The target was an HTH luxR-type domain-containing protein from Streptosporangiales, and the sequence used may be just one domain of it. The site of interest combined helical surface with the loop at the end of the chain, a mix of charged, polar and hydrophobic side chains.

Target sequence: MEQATLVRRTAKDPGTPLMREGIAPAPVTVPDPGKNFPVSLTDDELQLLAEIATGVTTDVAARRLELSARTLRRRLRAICDQLGVNTPIEAVVWAARKQLI

The binder was a nanobody, with three variable loops called CDR1, CDR2 and CDR3.

Starting sequence: QVQLVESGGGLVQAGGSLRLSCAASGSITRIYDMGWYRQAPGKQRELVAAITLLGGANYADSVKGRFTISRGNAKNTVYLQMNSLSVEDTAVYYCAASSRAIRPLSSDPEKWSYWGQGTQVTVSS

Predicted complex (target, then binder):
């Protein structure tokens, strides 16, 4: 019974962005840390992610940051590119696991 | 603007514990990081602990394992649980808050936007 519950939770993962085989397994834990070049975000970049982490829309986040929505989207894209992830939520997870936000 | 008010200071014997609280009021949506500094007589104000919006904590080496910072997000409140106190912990403790992320979580007092008036902690031997 309890094992079936755990399997159900595991099965939720197949429907996530991890569907792309080459993205999920290896790169998530080793984007840059194992390459001797630590990935570092600026204070401004971390604040952008912290606002997204509150669960608000990009428009609300942009207003709180005193940015245009276009500027916020551009900066979130740059952060994602720097971290080697595809979505802002992945960047948030990375930063939260590092206790940076 | 933002006002920070500390409480929970006082006199405690060595080996004892105290819990400090800091409540923010005013434009609290402008608060991002929060932290605790202390200043002993004749010494510079030093960072004790700091905490990010989502709870990432950083500590001065002198307090690691003894002090715990935590945050009550809904009230914009920060706490400092201080255990195993010694006379060297005697100081005025100040709450601080920032309107921007400070990274690395900096000990530079100039990076912090708002300060409380301080609460005295005295540890007797």
């Amino acid at each position: 019974m309890e094992q079936a519950t755990l399997v159900r939770r595991t099965a939720k993962d197949p429907g996530t962005p991890l569907m792309r085989e080459g993205i999920a397994p290896a790169p998530v834990t080793v984007p840059d840390p194992g390459k001797n070049f630590p990935v570092s975000l600026t204070d401004d970049e971390l604040q952008l992610l912290a606002e997204i982490a509150t669960g608000v829309t990009t428009d609300v986040a942009a207003r709180r940051l005193e940015l245009s929505a276009r500027t916020l989207r551009r900066r979130l894209r740059a952060i994602c590119d720097q971290l080697g992830v595809n979505t802002p939520i992945e960047a948030v997870v990375w930063a939260a696991r590092k206790q940076l936000i | 603007q933002v006002q920070l008010v500390e409480s929970g200071g006082g006199l405690v014997q060595a080996g004892g514990s105290l819990r400090l609280s800091c409540a923010a009021s005013g434009s609290i949506t402008r608060i991002y990081d929060m932290g605790w500094y202390r200043q002993a007589p004749g010494k510079q104000r030093e960072l004790v602990a700091a905490i990010t919006l989502l709870g990432g904590a950083n500590y001065a080496d002198s307090v690691k394992g003894r002090f715990t910072i935590s945050r009550g997000n809904a009230k914009n409140t920060v706490y400092l649980q201080m255990n195993s106190l010694s006379v060297e912990d005697t100081a005025v403790y100040y709450c601080a808050a920032s309107s921007r992320a400070i990274r690395p979580l900096s000990s530079d007092p100039e990076k912090w936007s708002y300060w409380g008036q301080g609460t005295q902690v005295t540890v007797s031997s």

Residues are numbered sequentially along each chain, not by an antibody scheme. None of these nanobodies was made or assayed; all structures and outcomes were computed. The starting design had no reliable placement on the target, and a script applied each set of edits to the best design so far.

## Mutant 1: G56R and A57L

The neighbouring CDR2 edits G56R and A57L were predicted to be damaging. They replaced two small residues with a long cation and a branched hydrophobe. Neither this mutant nor the start could be placed reliably, so contacts could not explain the loss.

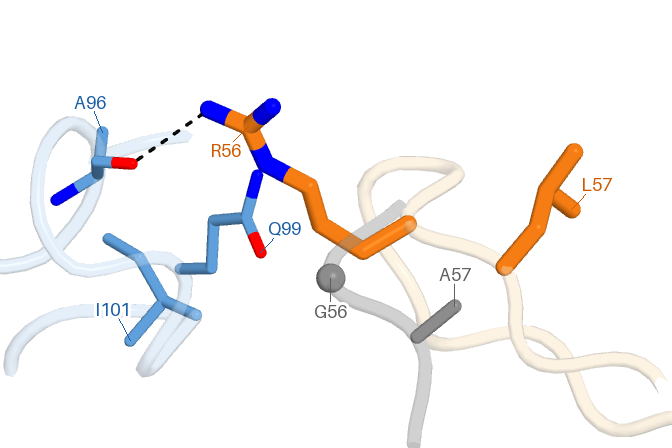
G56R and A57L, with old side chains in gray, new ones in orange, and target A96, Q99 and I101 in blue. The close-ups each come from a single predicted structure, whose polar contacts are dashed; some don't hold up in repeat predictions, and the text doesn't count them.

## Mutant 2: Y32E

With Y32E in CDR1, predicted affinity was lower than for the start. An aromatic ring gave way to a flexible, negatively charged side chain, but the binding position remained too uncertain to say what either touched.

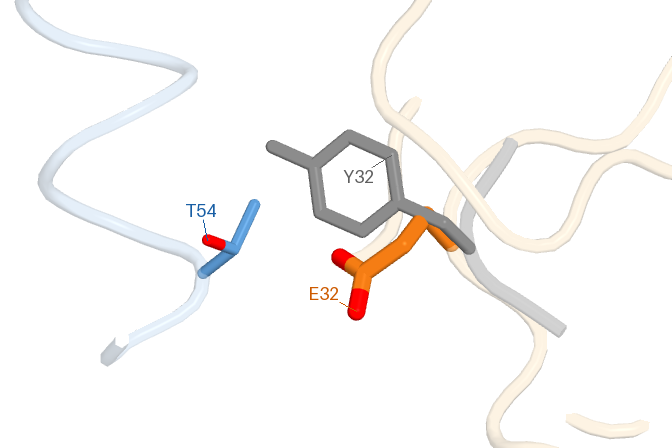
Y32E with target T54, the old binder superimposed on the new pose.

## Mutant 3: T52Y, S99Y and A101K

Combining T52Y in CDR2 with S99Y and A101K in CDR3 gave a nanobody predicted to bind more weakly. All three edits added bulk, and the lysine added charge. No trustworthy arrangement emerged to show which mattered.

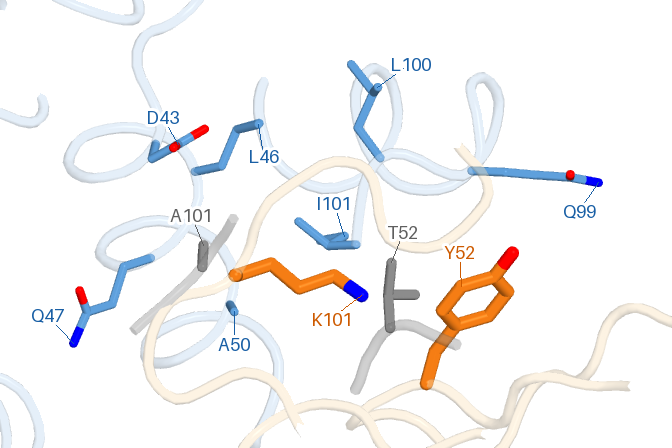
A101K and T52Y with target D43, L46, Q47, A50 and Q99 to I101.

## Mutant 4: Y32V, R103H and P104R

Y32V in CDR1, together with R103H and P104R in CDR3, lowered predicted affinity. The edits removed tyrosine's ring and a rigid proline while moving a positive charge along by one position. There were no dependable contacts to interpret, and the start remained the best design so far.

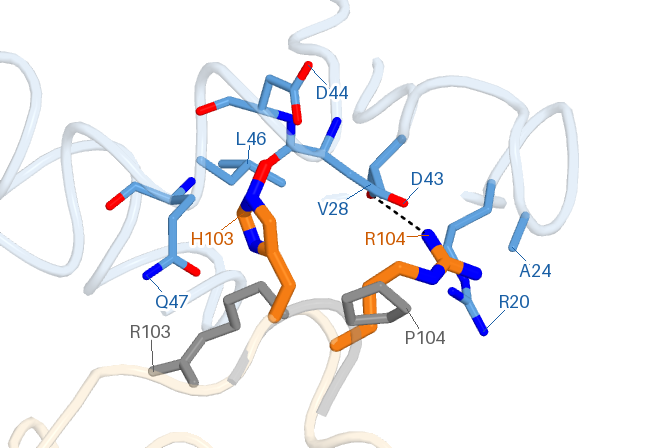
R103H and P104R with target residues including D43, D44, L46 and Q47, the old binder superimposed on the new pose.

## Mutant 5: A57Q

The single CDR2 edit A57Q was predicted to be advantageous and was carried forward. The nanobody now had a credible position on the target, in which the new glutamine just grazed target Q99. Glutamine reaches farther than alanine and offers a polar amide, but so faint a contact hardly explained the gain.

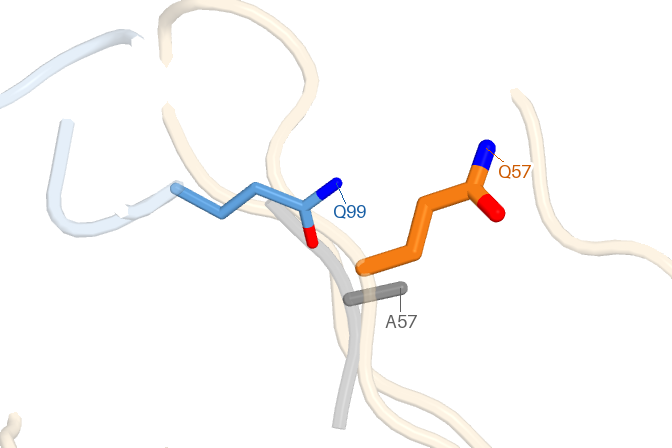
A57Q with target Q99.

## Mutant 6: Y32W and L53N

Adding Y32W in CDR1 and L53N in CDR2 made predicted affinity far lower. In the best design so far, binder Y32 lay against target Q47, A50 and E51 and hydrogen-bonded to E51, while binder L53 brushed target A50 and T54. The mutant lost its defined placement. Tryptophan may have been too large, or asparagine too polar, but the two effects could not be separated.

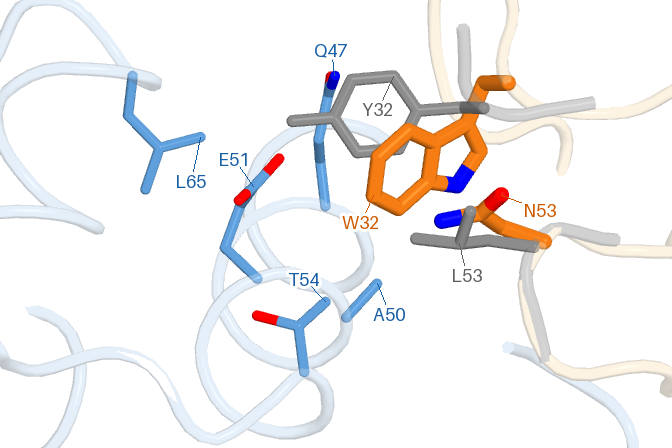
Y32W and L53N with target Q47, A50, E51, T54 and L65.

## Mutant 7: Y32T and G55L

The mutant carrying Y32T in CDR1 and G55L in CDR2 was predicted to bind more weakly, and it could not be positioned with confidence. Threonine probably could not cover the helical surface that tyrosine had. Leucine also added bulk where binder G55 had only skimmed target I101, so either edit could have contributed.

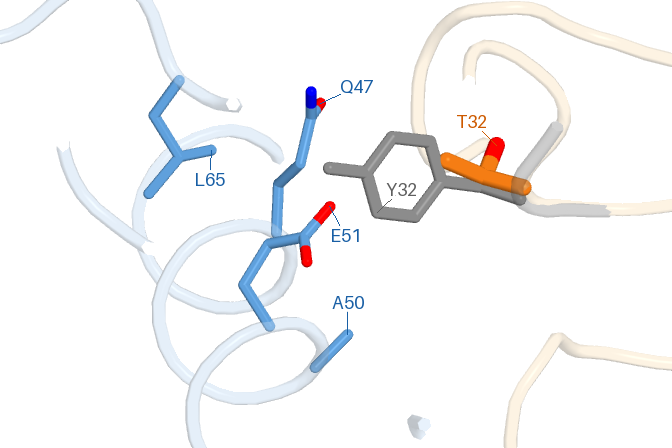
Y32T with target Q47, A50, E51 and L65, the mutant overlaid on the earlier pose.

## Mutant 8: L53R and R100H

L53R in CDR2 and R100H in CDR3 were predicted to be severely damaging together. Binder R100 had formed a salt bridge with target D44, which a shorter, mostly neutral histidine would struggle to keep. The other edit put a charge where leucine had lightly met target A50 and T54. With the mutant's placement unresolved, both explanations stayed tentative.

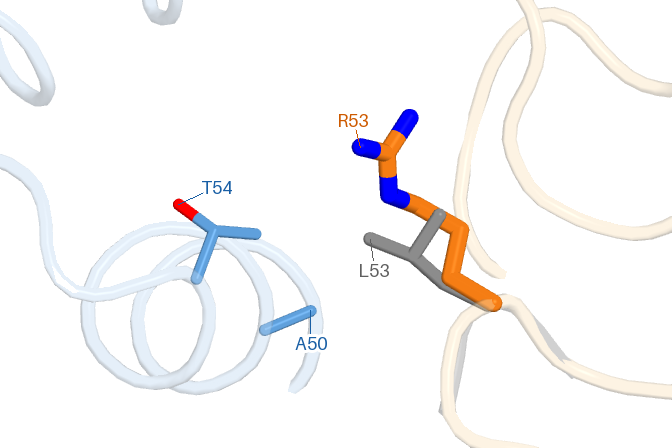
L53R with target A50 and T54, the mutant overlaid on the earlier pose.

## Mutant 9: R30F, T52V and L54V

Predicted affinity was much lower after R30F in CDR1 and T52V and L54V in CDR2. Binder R30 had made a salt bridge to target E51, although it also rested against the like-charged target R64. Binder T52 had packed against target I101 and hydrogen-bonded to its backbone, and binder L54 had nestled against target A53 and I101.

The edits removed a charge, a hydroxyl and some hydrophobic reach at once. Any of these might explain why no clear binding position survived.

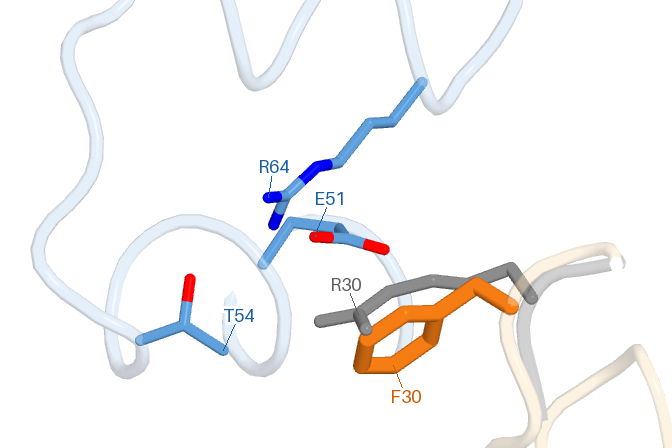
R30F with target E51, T54 and R64, the mutant overlaid on the earlier pose.

## Mutant 10: G56F, R100K and W112Y

With G56F in CDR2 plus R100K and W112Y in CDR3, the nanobody was predicted to bind far more weakly, and its placement became uncertain. Binder G56 had sat just within reach of target Q99 and I101, where a phenyl ring might crowd the interface or distort the loop. R100K altered the partner of target D44, whereas binder W112 had made no consistent target contact.

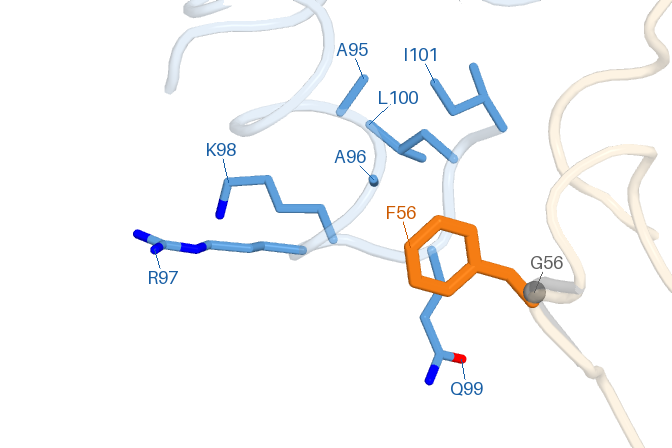
G56F with target A95 through I101, the mutant overlaid on the earlier pose.

## Mutant 11: R100K

On its own, R100K was predicted to be tolerated, with essentially no change, and it was not kept. Lysine retained the positive charge but lost the salt bridge to target D44 and merely brushed target Q47. That bridge therefore seemed dispensable here, which shifted suspicion in mutant 10 toward the other two edits.

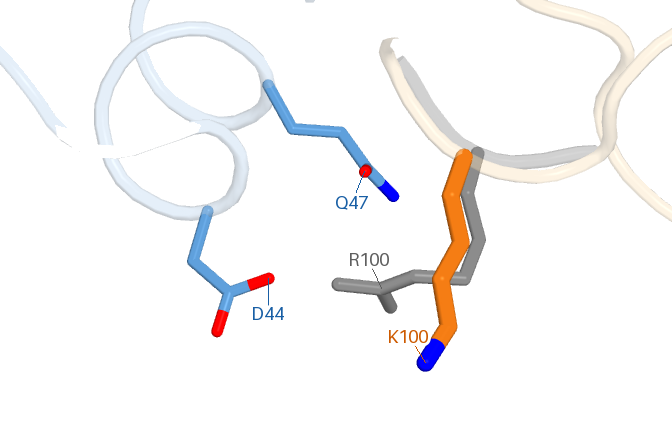
R100K with target D44 and Q47.

## Mutant 12: Y32F, L54F and G56K

Y32F in CDR1, joined by L54F and G56K in CDR2, was predicted to be strongly damaging. The first edit removed the hydroxyl available to bond with target E51. The others enlarged binder residues that had both been near target I101. Crowding there was plausible, but the mutant gave no reliable complex in which to check it.

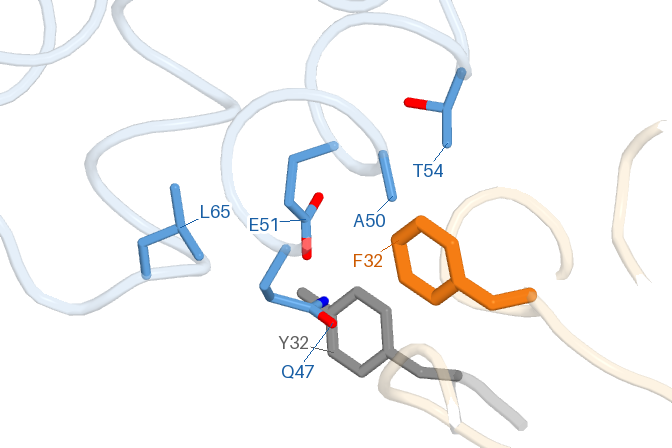
Y32F with target Q47, A50, E51, T54 and L65.

## Mutant 13: Y32N and R100K

Pairing Y32N with R100K left predicted affinity far lower and the binding position unresolved. Since the lysine alone had been tolerated, the asparagine was the likelier cause. Its small polar amide would be a poor substitute for a ring spread across target Q47, A50 and E51.

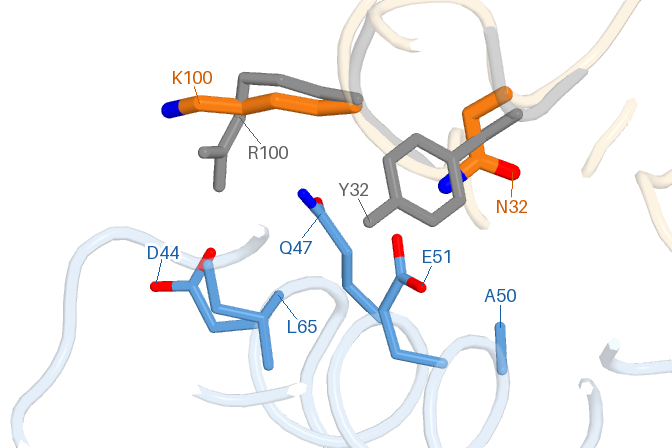
Y32N and R100K with target D44, Q47, A50, E51 and L65, the mutant overlaid on the earlier pose.

## Mutant 14: Y32E

Y32E, now made in the design carrying A57Q, was predicted to be highly damaging. The nanobody no longer settled convincingly on the target, and this time a single edit was responsible. Glutamate probably both gave up the ring's packing and brought a negative charge close to target E51.

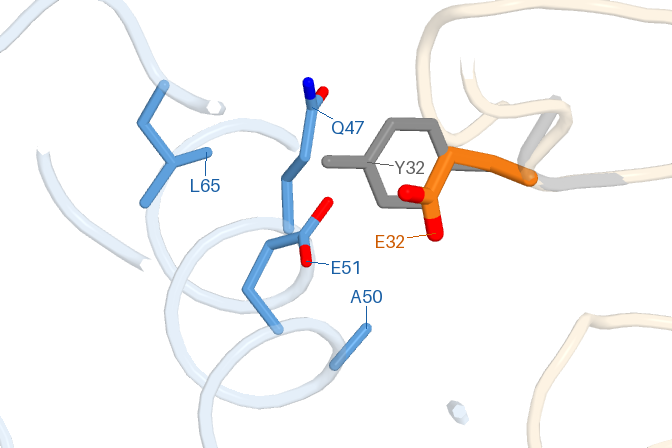
Y32E with target Q47, A50, E51 and L65, the mutant overlaid on the earlier pose.

## Mutant 15: Y32F, Q57D and R103H

One edit in each loop, Y32F, Q57D and R103H, produced a mutant predicted to bind far more tightly. It became the best design so far.

Binder F32 lacked tyrosine's hydrogen bond and lay against target A50, E51 and T54, no longer Q47. Binder D57 grazed target Q99, much as glutamine had. Binder R103 had contacted target D43 and L46 and hydrogen-bonded to the backbone of target L100; histidine instead rested against both leucines. Elsewhere, binder L54 gained packing with target A96, and binder R100 with target Q47.

A better nonpolar fit may have outweighed the lost hydrogen bonds. No single edit could take the credit, and both Y32F and R103H had appeared earlier in combinations predicted to be damaging.

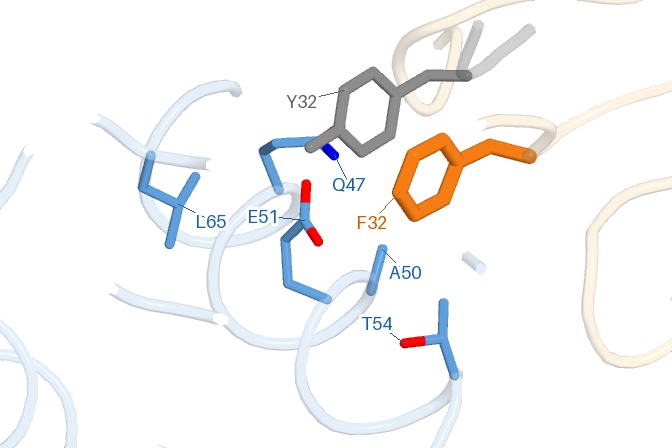
Y32F with target Q47, A50, E51, T54 and L65.

## Mutant 16: R30S, R100N and H103G

Predicted affinity fell with R30S in CDR1 and R100N and H103G in CDR3, so these edits were dropped. Serine made no lasting contact where arginine had paired with target E51. Asparagine lost the bridge to target D44 and only skimmed Q47, while glycine reduced the packing on target L46 and L100 to a light touch on the latter. Shortening all three side chains probably left too little contact.

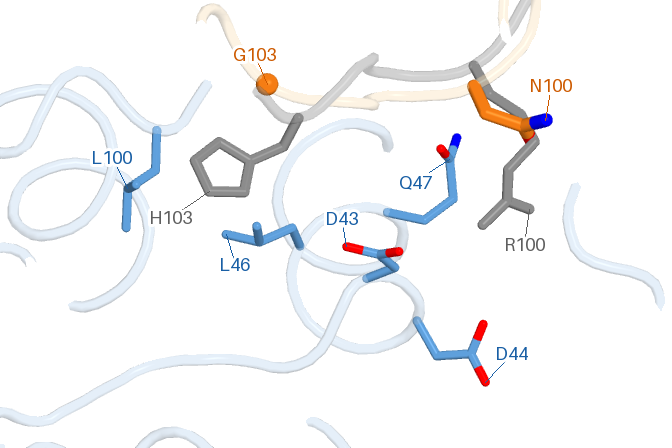
R100N and H103G with target D43, D44, L46, Q47 and L100.

## Mutant 17: T29Q and A101V

T29Q in CDR1 and A101V in CDR3 were predicted to be advantageous as a pair, and both were kept. The longer glutamine lay against target R64, which threonine had scarcely reached. Valine preserved alanine's backbone hydrogen bond to target Q47 and added packing on the same residue. Each thus built on an existing contact, and either could have supplied the gain.

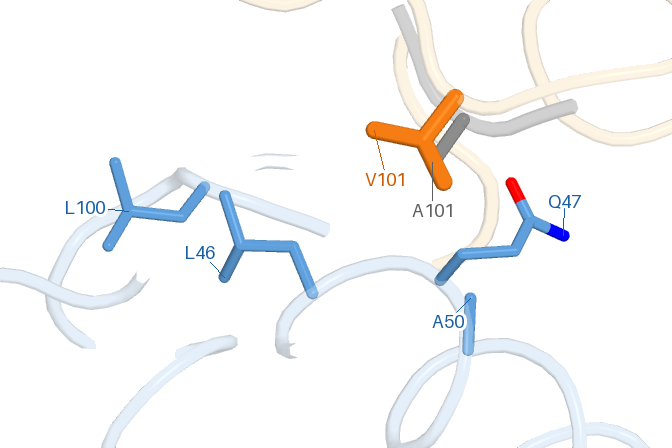
A101V with target L46, Q47, A50 and L100.

## Mutant 18: G55Y and D57Q

With G55Y and D57Q in CDR2, predicted affinity was higher, and the pair was retained. The restored binder Q57 made a backbone hydrogen bond with target Q99, and binder V101 gained packing against target I101. Binder Y55 had no persistent target contact, although glycine had brushed target I101. The edits may have adjusted how the loop sat, but the contacts revealed no direct role for the tyrosine.

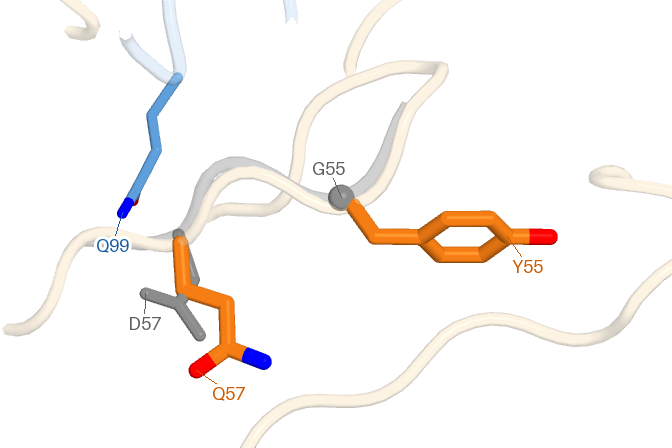
D57Q and G55Y with target Q99.

## What this target wants from a binder

Mutant 18 was the best design overall, differing from the start by T29Q, Y32F, G55Y, A57Q, A101V and R103H. It was predicted to bind far more tightly than the start, with a confidently modelled interface.

Final sequence: QVQLVESGGGLVQAGGSLRLSCAASGSIQRIFDMGWYRQAPGKQRELVAAITLLYGQNYADSVKGRFTISRGNAKNTVYLQMNSLSVEDTAVYYCAASSRVIHPLSSDPEKWSYWGQGTQVTVSS

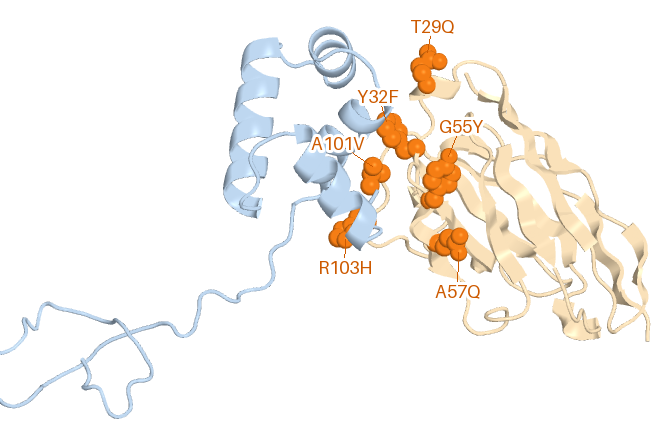
The final complex, with the target in pale blue, the binder in pale orange and side chains that differ from the start as orange spheres.

In CDR1, the predictions favored a phenylalanine or tyrosine ring at binder position 32, lying over target A50 and E51. The hydroxyl appeared optional. The final design also had a glutamine at binder position 29, long enough to reach target R64.

In CDR2, they favored keeping binder T52 for its hydrogen bond to the backbone of target I101, and leucines at 53 and 54 to cover target A53, A96 and I101 between them. Glutamine suited binder position 57, beside target Q99, and was the only edit predicted to help when made alone.

In CDR3, the favored design used a compact hydrophobe, binder V101, against target Q47 and I101, and a ring, binder H103, against target L46 and L100. Binder R100 paired with target D44, though lysine was tolerated without that bridge.

The clearest thing to avoid was a negative charge at binder position 32. Smaller residues or tryptophan there, large replacements for binder G56, changes to positions 52 through 54, and shortening 30, 100 and 103 together also accompanied weaker predicted binding. Those edits were tried only in combinations, so each is a more tentative warning.